# A nanobody against an AAA family ATPase from Mailhella massiliensis

Target sequence: MKNLIFINGPMGVGKTSVCTELLPLISPAAFLDGDWCWTMSPFVVNAETRAMVLDNIAHVLNGFLRCSAYRSVLFCWVMQYRSIVDDVLARLAMDGVNFTLITLTASPEVLETRIMADVARRVRSPGVLTRSLERLPLYAGMESVKIDTGALTAGEVARSIAAMIKK

Starting nanobody, numbered sequentially along the chain: EVQLVESGGGVVQPGGSLRLSCAASGSLSIVYVMAWYRQAPGKQRELVALITRSGTIESADSVKGRFTISRVNAKDTVYLQMNSLRPEDTALYYCYMVARYRGKPLEYWGQGTLVTVSS

All structures and binding outcomes described here were predicted by computation rather than measured.

## The binder's loops and the target's L133 to L138

The first design replaced Y with G at position 32, L with F at 50 and V with A at 98. These replacements were predicted to strongly disfavor binding, and the starting nanobody remained the parent sequence. The binder's Y32 had rested on the target's L133, L50 on P137 and L138, and V98 on P108, L133 and L136. No reliable pose emerged, though shrinking Y32 and V98 plausibly removed hydrophobic cover from that surface.

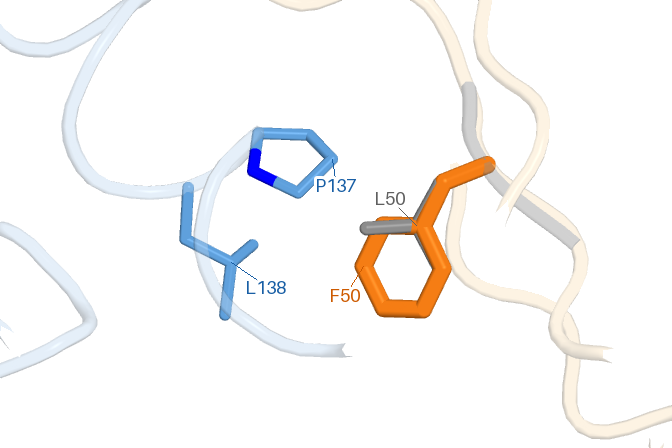
L to F at position 50, overlaid on the earlier pose near P137 and L138, with the old side chain gray, the new one orange and target residues blue. Dashes in these pictures mark polar contacts in a single prediction; only those that persist from model to model count as bonds in the text.

Status of Y to K at position 96 with V to P at 98: predicted affinity diminished versus the parent sequence. The binder sat differently. Its K96 formed a salt bridge with the target's E134, whereas tyrosine had packed against P137, and P98 met T130, L133 and E134, leaving P108 and L136. The new charge pair apparently could not repay the lost nonpolar packing.

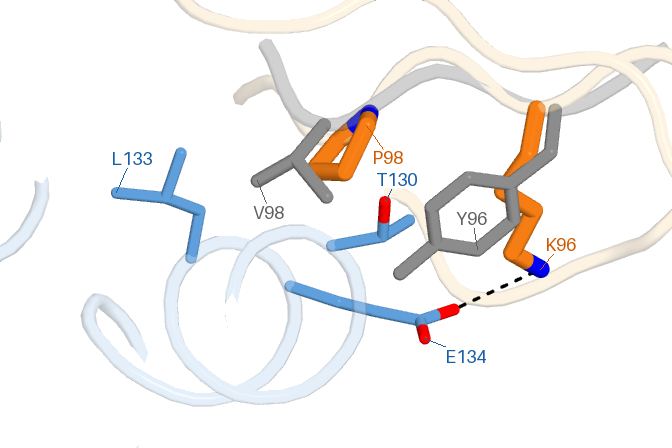
V to P at position 98 and Y to K at 96 near target T130, L133 and E134, with the old binder overlaid on the new pose.

Consider T to I at position 52 with V to F at 98. Predicted affinity fell far below that of the parent sequence. The binder's T52 had lain against the target's E134, and the model could not place the variant with confidence. Phenylalanine may have been too bulky for the site that valine filled.

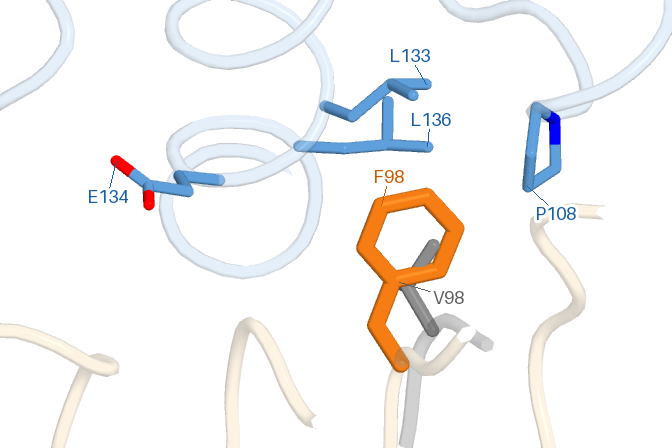
V to F at position 98 beside target P108, L133, E134 and L136.

## CDR2 and the target's Y81, E134 and R135

Changing V to A at position 33, R to K at 53 and E to D at 58 was predicted to favor binding, and this design became the parent sequence. The edited residues kept their partners on the target: A33 touched E134 and P137, K53 grazed E134, and D58 packed against and hydrogen-bonded to Y81. The binder's unchanged S54 gained hydrogen bonding to E134, a possible source of the improvement.

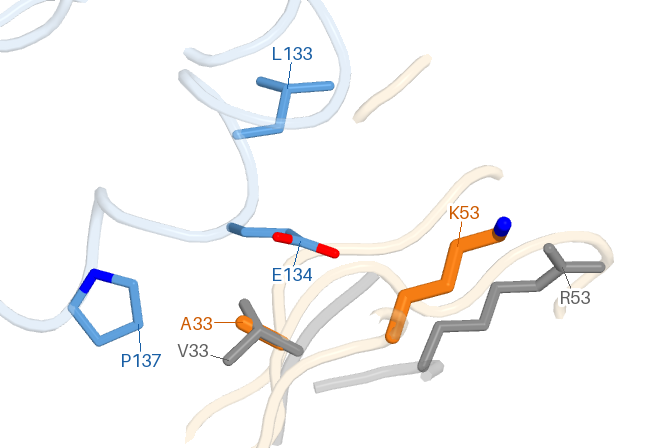
V to A at position 33 and R to K at 53 near target L133, E134 and P137.

Status of K to S at position 53 with D back to E at 58: predicted affinity improved, and both were carried forward. Lysine had hardly reached the target's E134, but serine hydrogen-bonded to it, suggesting that a short hydroxyl side chain was well placed for this carboxylate. The binder's E58 engaged the target's Y81 as aspartate had.

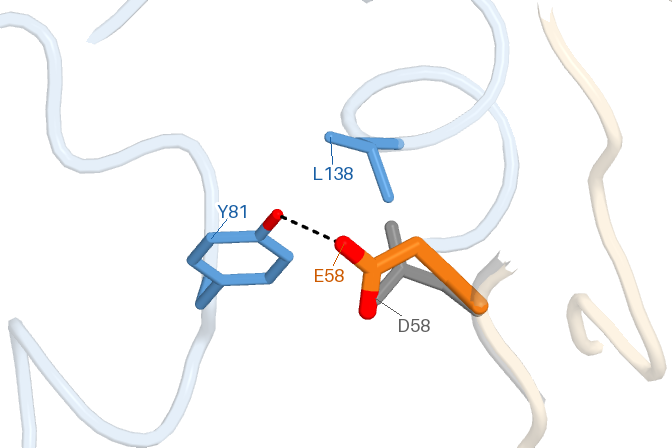
D to E at position 58 beside target Y81 and L138.

Consider A back to V at position 33, L to F at 50 and T to E at 56. Predicted affinity rose, making this the new parent sequence. The binder's V33 and F50 offered larger nonpolar groups to the same partners, including the target's P137. Threonine 56 had made no lasting contact, whereas E56 formed a salt bridge with the target's R135, as E58 now did too. These gains seemingly outweighed placing E56 near the like-charged target E134 and losing some contacts elsewhere, including the binder's S54 backbone bond to E134.

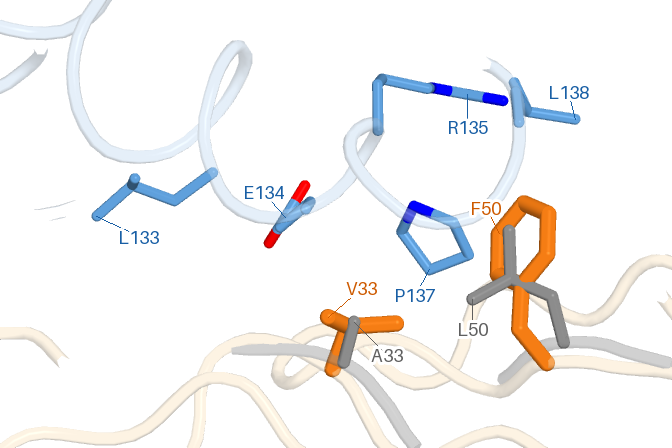
L to F at position 50 and A to V at 33 near target L133, E134, R135, P137 and L138.

Replacing F with L at position 50, E with P at 58 and Y with R at 96 was predicted to disfavor binding. Leucine kept the packing on the target's P137 and L138. Proline still touched the target's Y81 but could not supply glutamate's hydrogen bond, and both E56 and position 58 lost R135. The binder's R96 only brushed P137, so losing the aromatic ring may also have mattered.

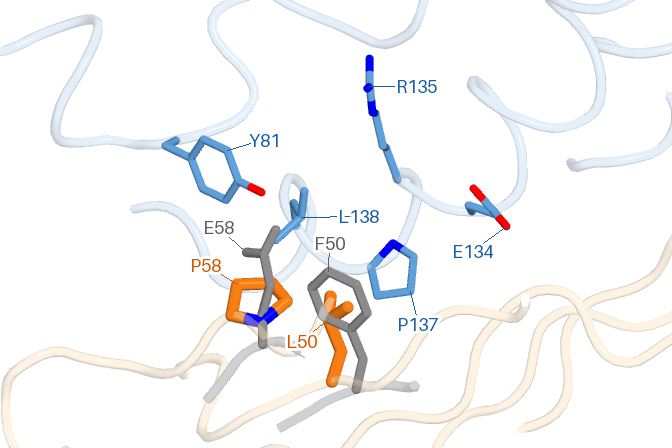
F to L at position 50 and E to P at 58 near target Y81, E134, R135, P137 and L138.

Status of S to Y at position 53, E to G at 58 and L to A at 106: predicted affinity was about the same, and the parent sequence was kept. The binder's Y53 gave up the hydrogen bond to the target's E134, G58 left Y81 and R135, and position 106 stayed marginal to P108. The binder's E56 also lost its salt bridge, F50 its P137 contact and P105 its backbone bond to E109. The contacts did not explain why so much loss was tolerated.

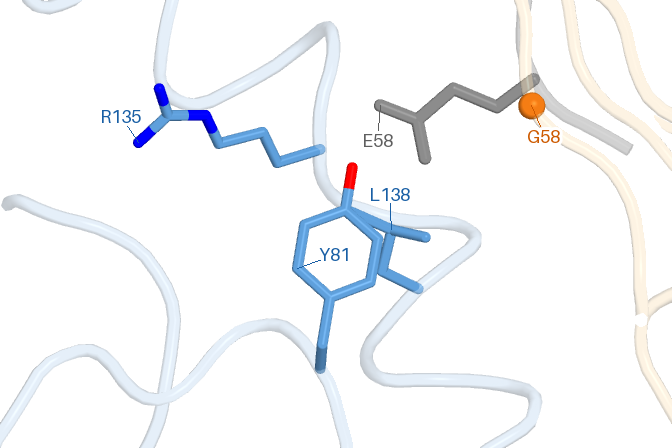
E to G at position 58 near target Y81, R135 and L138.

## CDR3 and the target's P108, E109 and E112

Consider S to N at position 54, Y to F at 96 and P to R at 105. Predicted affinity dropped far below that of the parent sequence. Position 54 lost only a faint contact with the target's E134, and F96 still packed on P137. The binder's P105, however, had nestled against the target's P108, E109 and E112 with a backbone hydrogen bond to E109, and arginine merely skimmed E109. Losing this rigid, close-fitting residue was the likeliest cause.

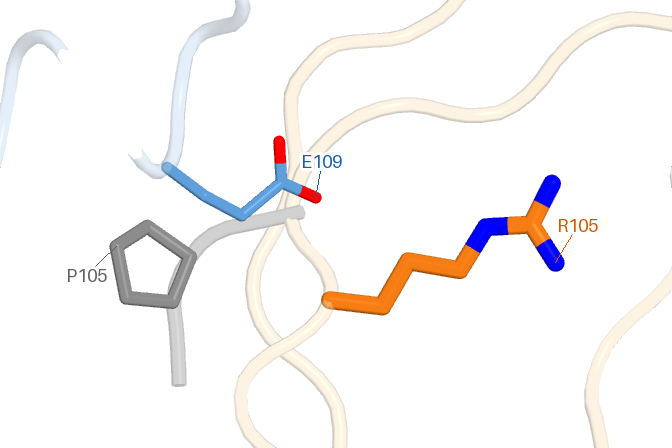
P to R at position 105 near target E109, with the old binder overlaid on the new pose.

V to D at position 98 with P to W at 105 was predicted to strongly disfavor binding. No dependable pose was obtained. Aspartate would bring a charge to the target's nonpolar P108, L133 and L136, and tryptophan would need far more room than proline had occupied. Either could have disrupted the fit.

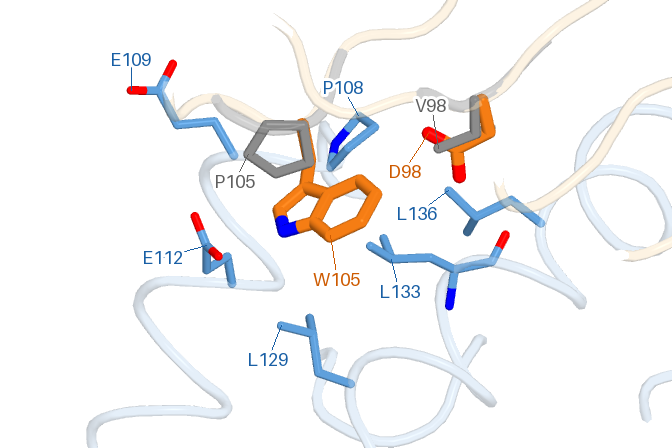
P to W at position 105 and V to D at 98, overlaid on the earlier pose near target P108, E109, E112, L129, L133 and L136.

## CDR1 and CDR2 along the target's T130 to L138

Status of Y to K at position 32, F to W at 50 and T to A at 52: predicted affinity diminished. The binder's Y32 had packed on the target's T130 and L133; lysine kept L133 and hydrogen-bonded to T130. A52 still touched the target's E134, but W50 held only L138, and the binder's E58 lost Y81 and R135. The larger ring may have displaced its neighbors.

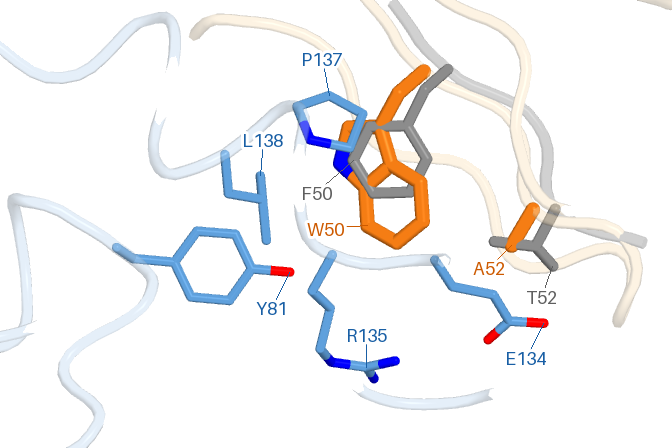
F to W at position 50 and T to A at 52 near target Y81, E134, R135, P137 and L138.

Consider Y to Q at position 32, T to S at 52 and E to L at 56. Predicted affinity was lower than for the parent sequence. The binder's S52 and S54 gained hydrogen bonds to the target's E134 while S53 lost its own. Q32 kept L133 but left T130, V98 slipped off L133, and neither L56 nor E58 bridged to R135. The new hydrogen bonds apparently did not offset the thinner packing and lost charge pairs.

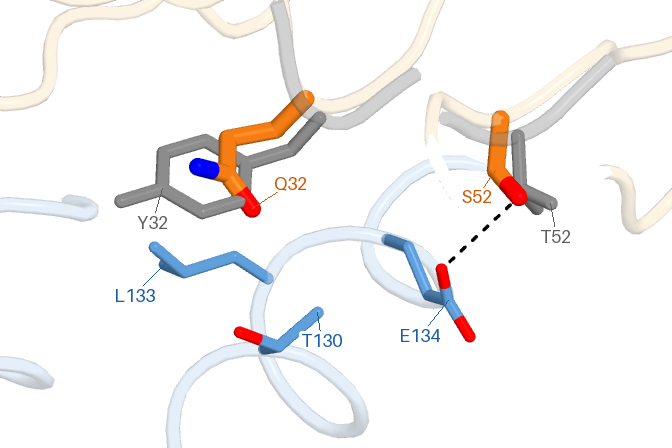
Y to Q at position 32 and T to S at 52 beside target T130, L133 and E134.

F to L at position 50, S to D at 54 and L to V at 106 had a roughly neutral predicted influence on binding, and were not carried forward. The binder's L50 covered the target's P137 and L138, D54 sat near the like-charged E134, and V106 remained peripheral. The salt bridges to the target's R135 and the backbone bond to E109 disappeared, suggesting that they were dispensable here.

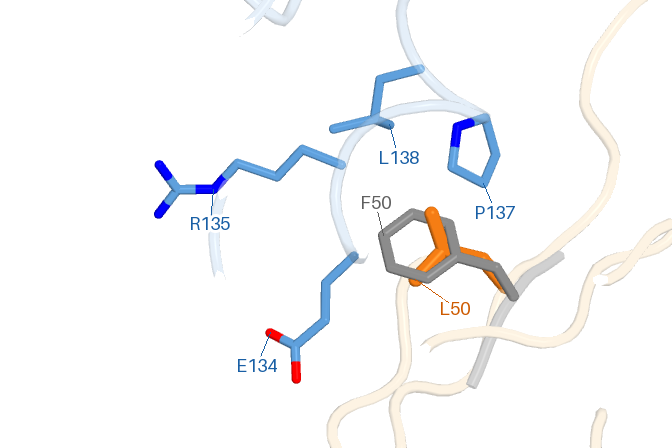
F to L at position 50 near target E134, R135, P137 and L138.

Status of V to A at position 33, S to R at 53 and E to D at 58: predicted affinity was roughly retained, and the parent sequence stayed. Alanine kept valine's partners, but R53 and D58 only grazed the target's E134 and Y81, and the binder's F50 left P137. New contacts with E134, packing from the binder's Y32 and hydrogen bonding from S54, may have compensated.

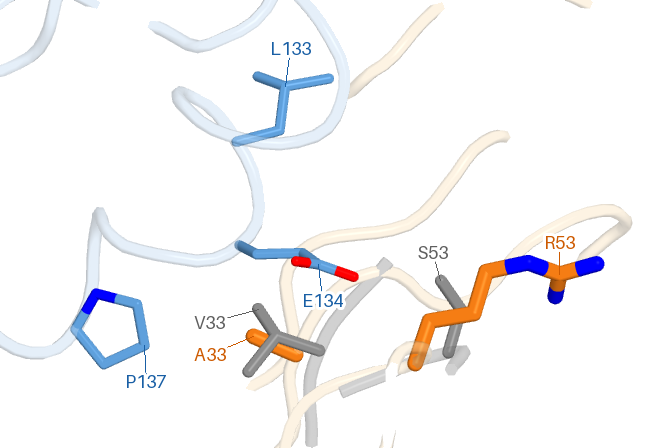
V to A at position 33 and S to R at 53 near target L133, E134 and P137.

Consider Y to G at position 32 with F to Y at 50. Predicted affinity was far lower than for the parent sequence. Glycine had no side chain to cover the target's T130 and L133. Y50, like tryptophan earlier, touched L138 but not P137, and the binder lost its bonds to Y81 and R135. Both the missing ring and the added hydroxyl could have contributed.

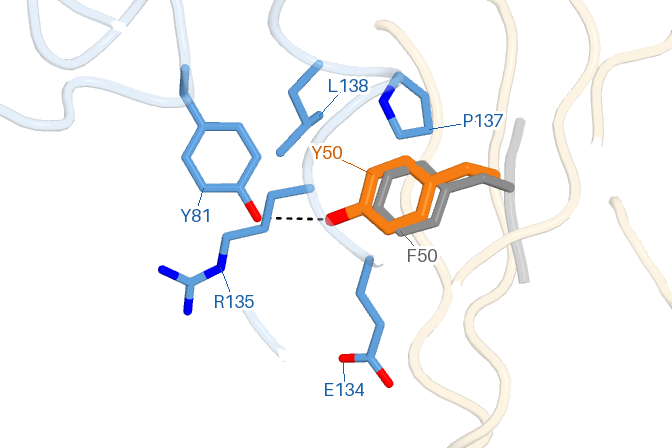
F to Y at position 50 near target Y81, E134, R135, P137 and L138.

S to Q at position 53 with S to N at 54 had little predicted influence on binding, and neither was kept. Neither amide made a stable contact, so the binder's S53 hydrogen bond to the target's E134 was apparently expendable. This also made N54 an unlikely cause of the earlier large drop.

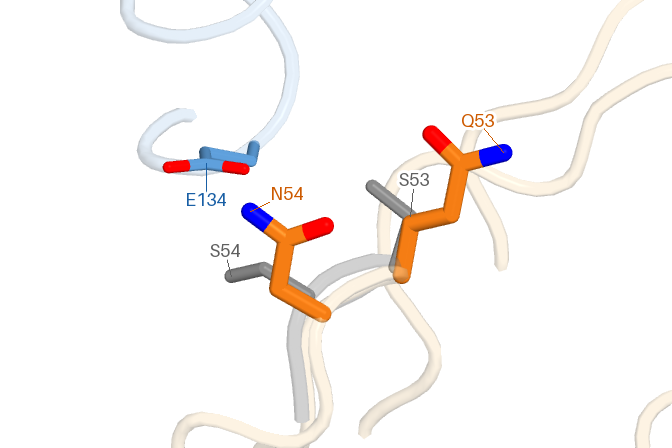
S to Q at position 53 and S to N at 54 near target E134.

## The charged edges of the interface

Status of E to K at position 58, R to K at 100 and P to R at 105: predicted affinity diminished versus the parent sequence. The binder's K58 still packed on the target's Y81 but lost the hydrogen bond and the pairing with R135. K100 lost arginine's salt bridge to the target's E112. R105 took up that bridge and touched L129, but abandoned P108 and E109, so a charge pair seemed a poor substitute for proline's fit.

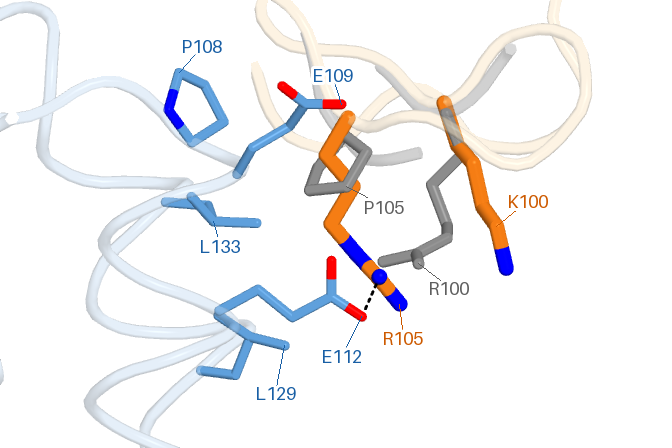
P to R at position 105 and R to K at 100 near target P108, E109, E112, L129 and L133.

## What the target wants from a binder

The best design was the sixth, with a confidently modelled interface and far better predicted binding than the start. Its net replacements were L to F at position 50, R to S at 53 and T to E at 56.

Final sequence: EVQLVESGGGVVQPGGSLRLSCAASGSLSIVYVMAWYRQAPGKQRELVAFITSSGEIESADSVKGRFTISRVNAKDTVYLQMNSLRPEDTALYYCYMVARYRGKPLEYWGQGTLVTVSS

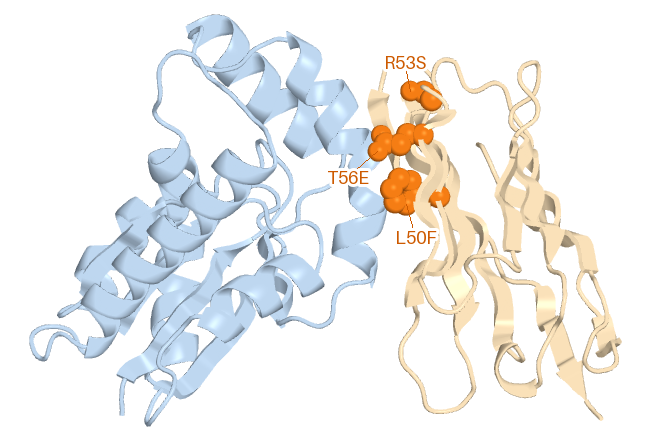
The final complex, with the target pale blue, the binder pale orange and side chains that differ from the start as orange spheres.

The predictions favored close packing on the target's P108, L133, L136, P137 and L138. On the binder, that meant tyrosine at 32 and 96, compact valine at 98, proline at 105, and phenylalanine or leucine at 50. Every design that altered 32, 96, 98 or 105 fared worse, although no replacement was tested alone. The binder's A35, Y37 and L47 also surrounded P137, and K104 paired with E109, but these were never varied.

Polar contacts were more negotiable. The best design had serine at 53 for the target's E134, glutamates at 56 and 58 for R135 and Y81, and arginine at 100 for E112, yet several variants shed the CDR2 bonds with little predicted cost. Positions 53, 54 and 106 tolerated varied side chains, and 33 accepted alanine or valine.

The predictions argued against glycine at 32, tyrosine or tryptophan at 50, a change of size or charge at 98, and trading the packing at 96 or 105 for a salt bridge.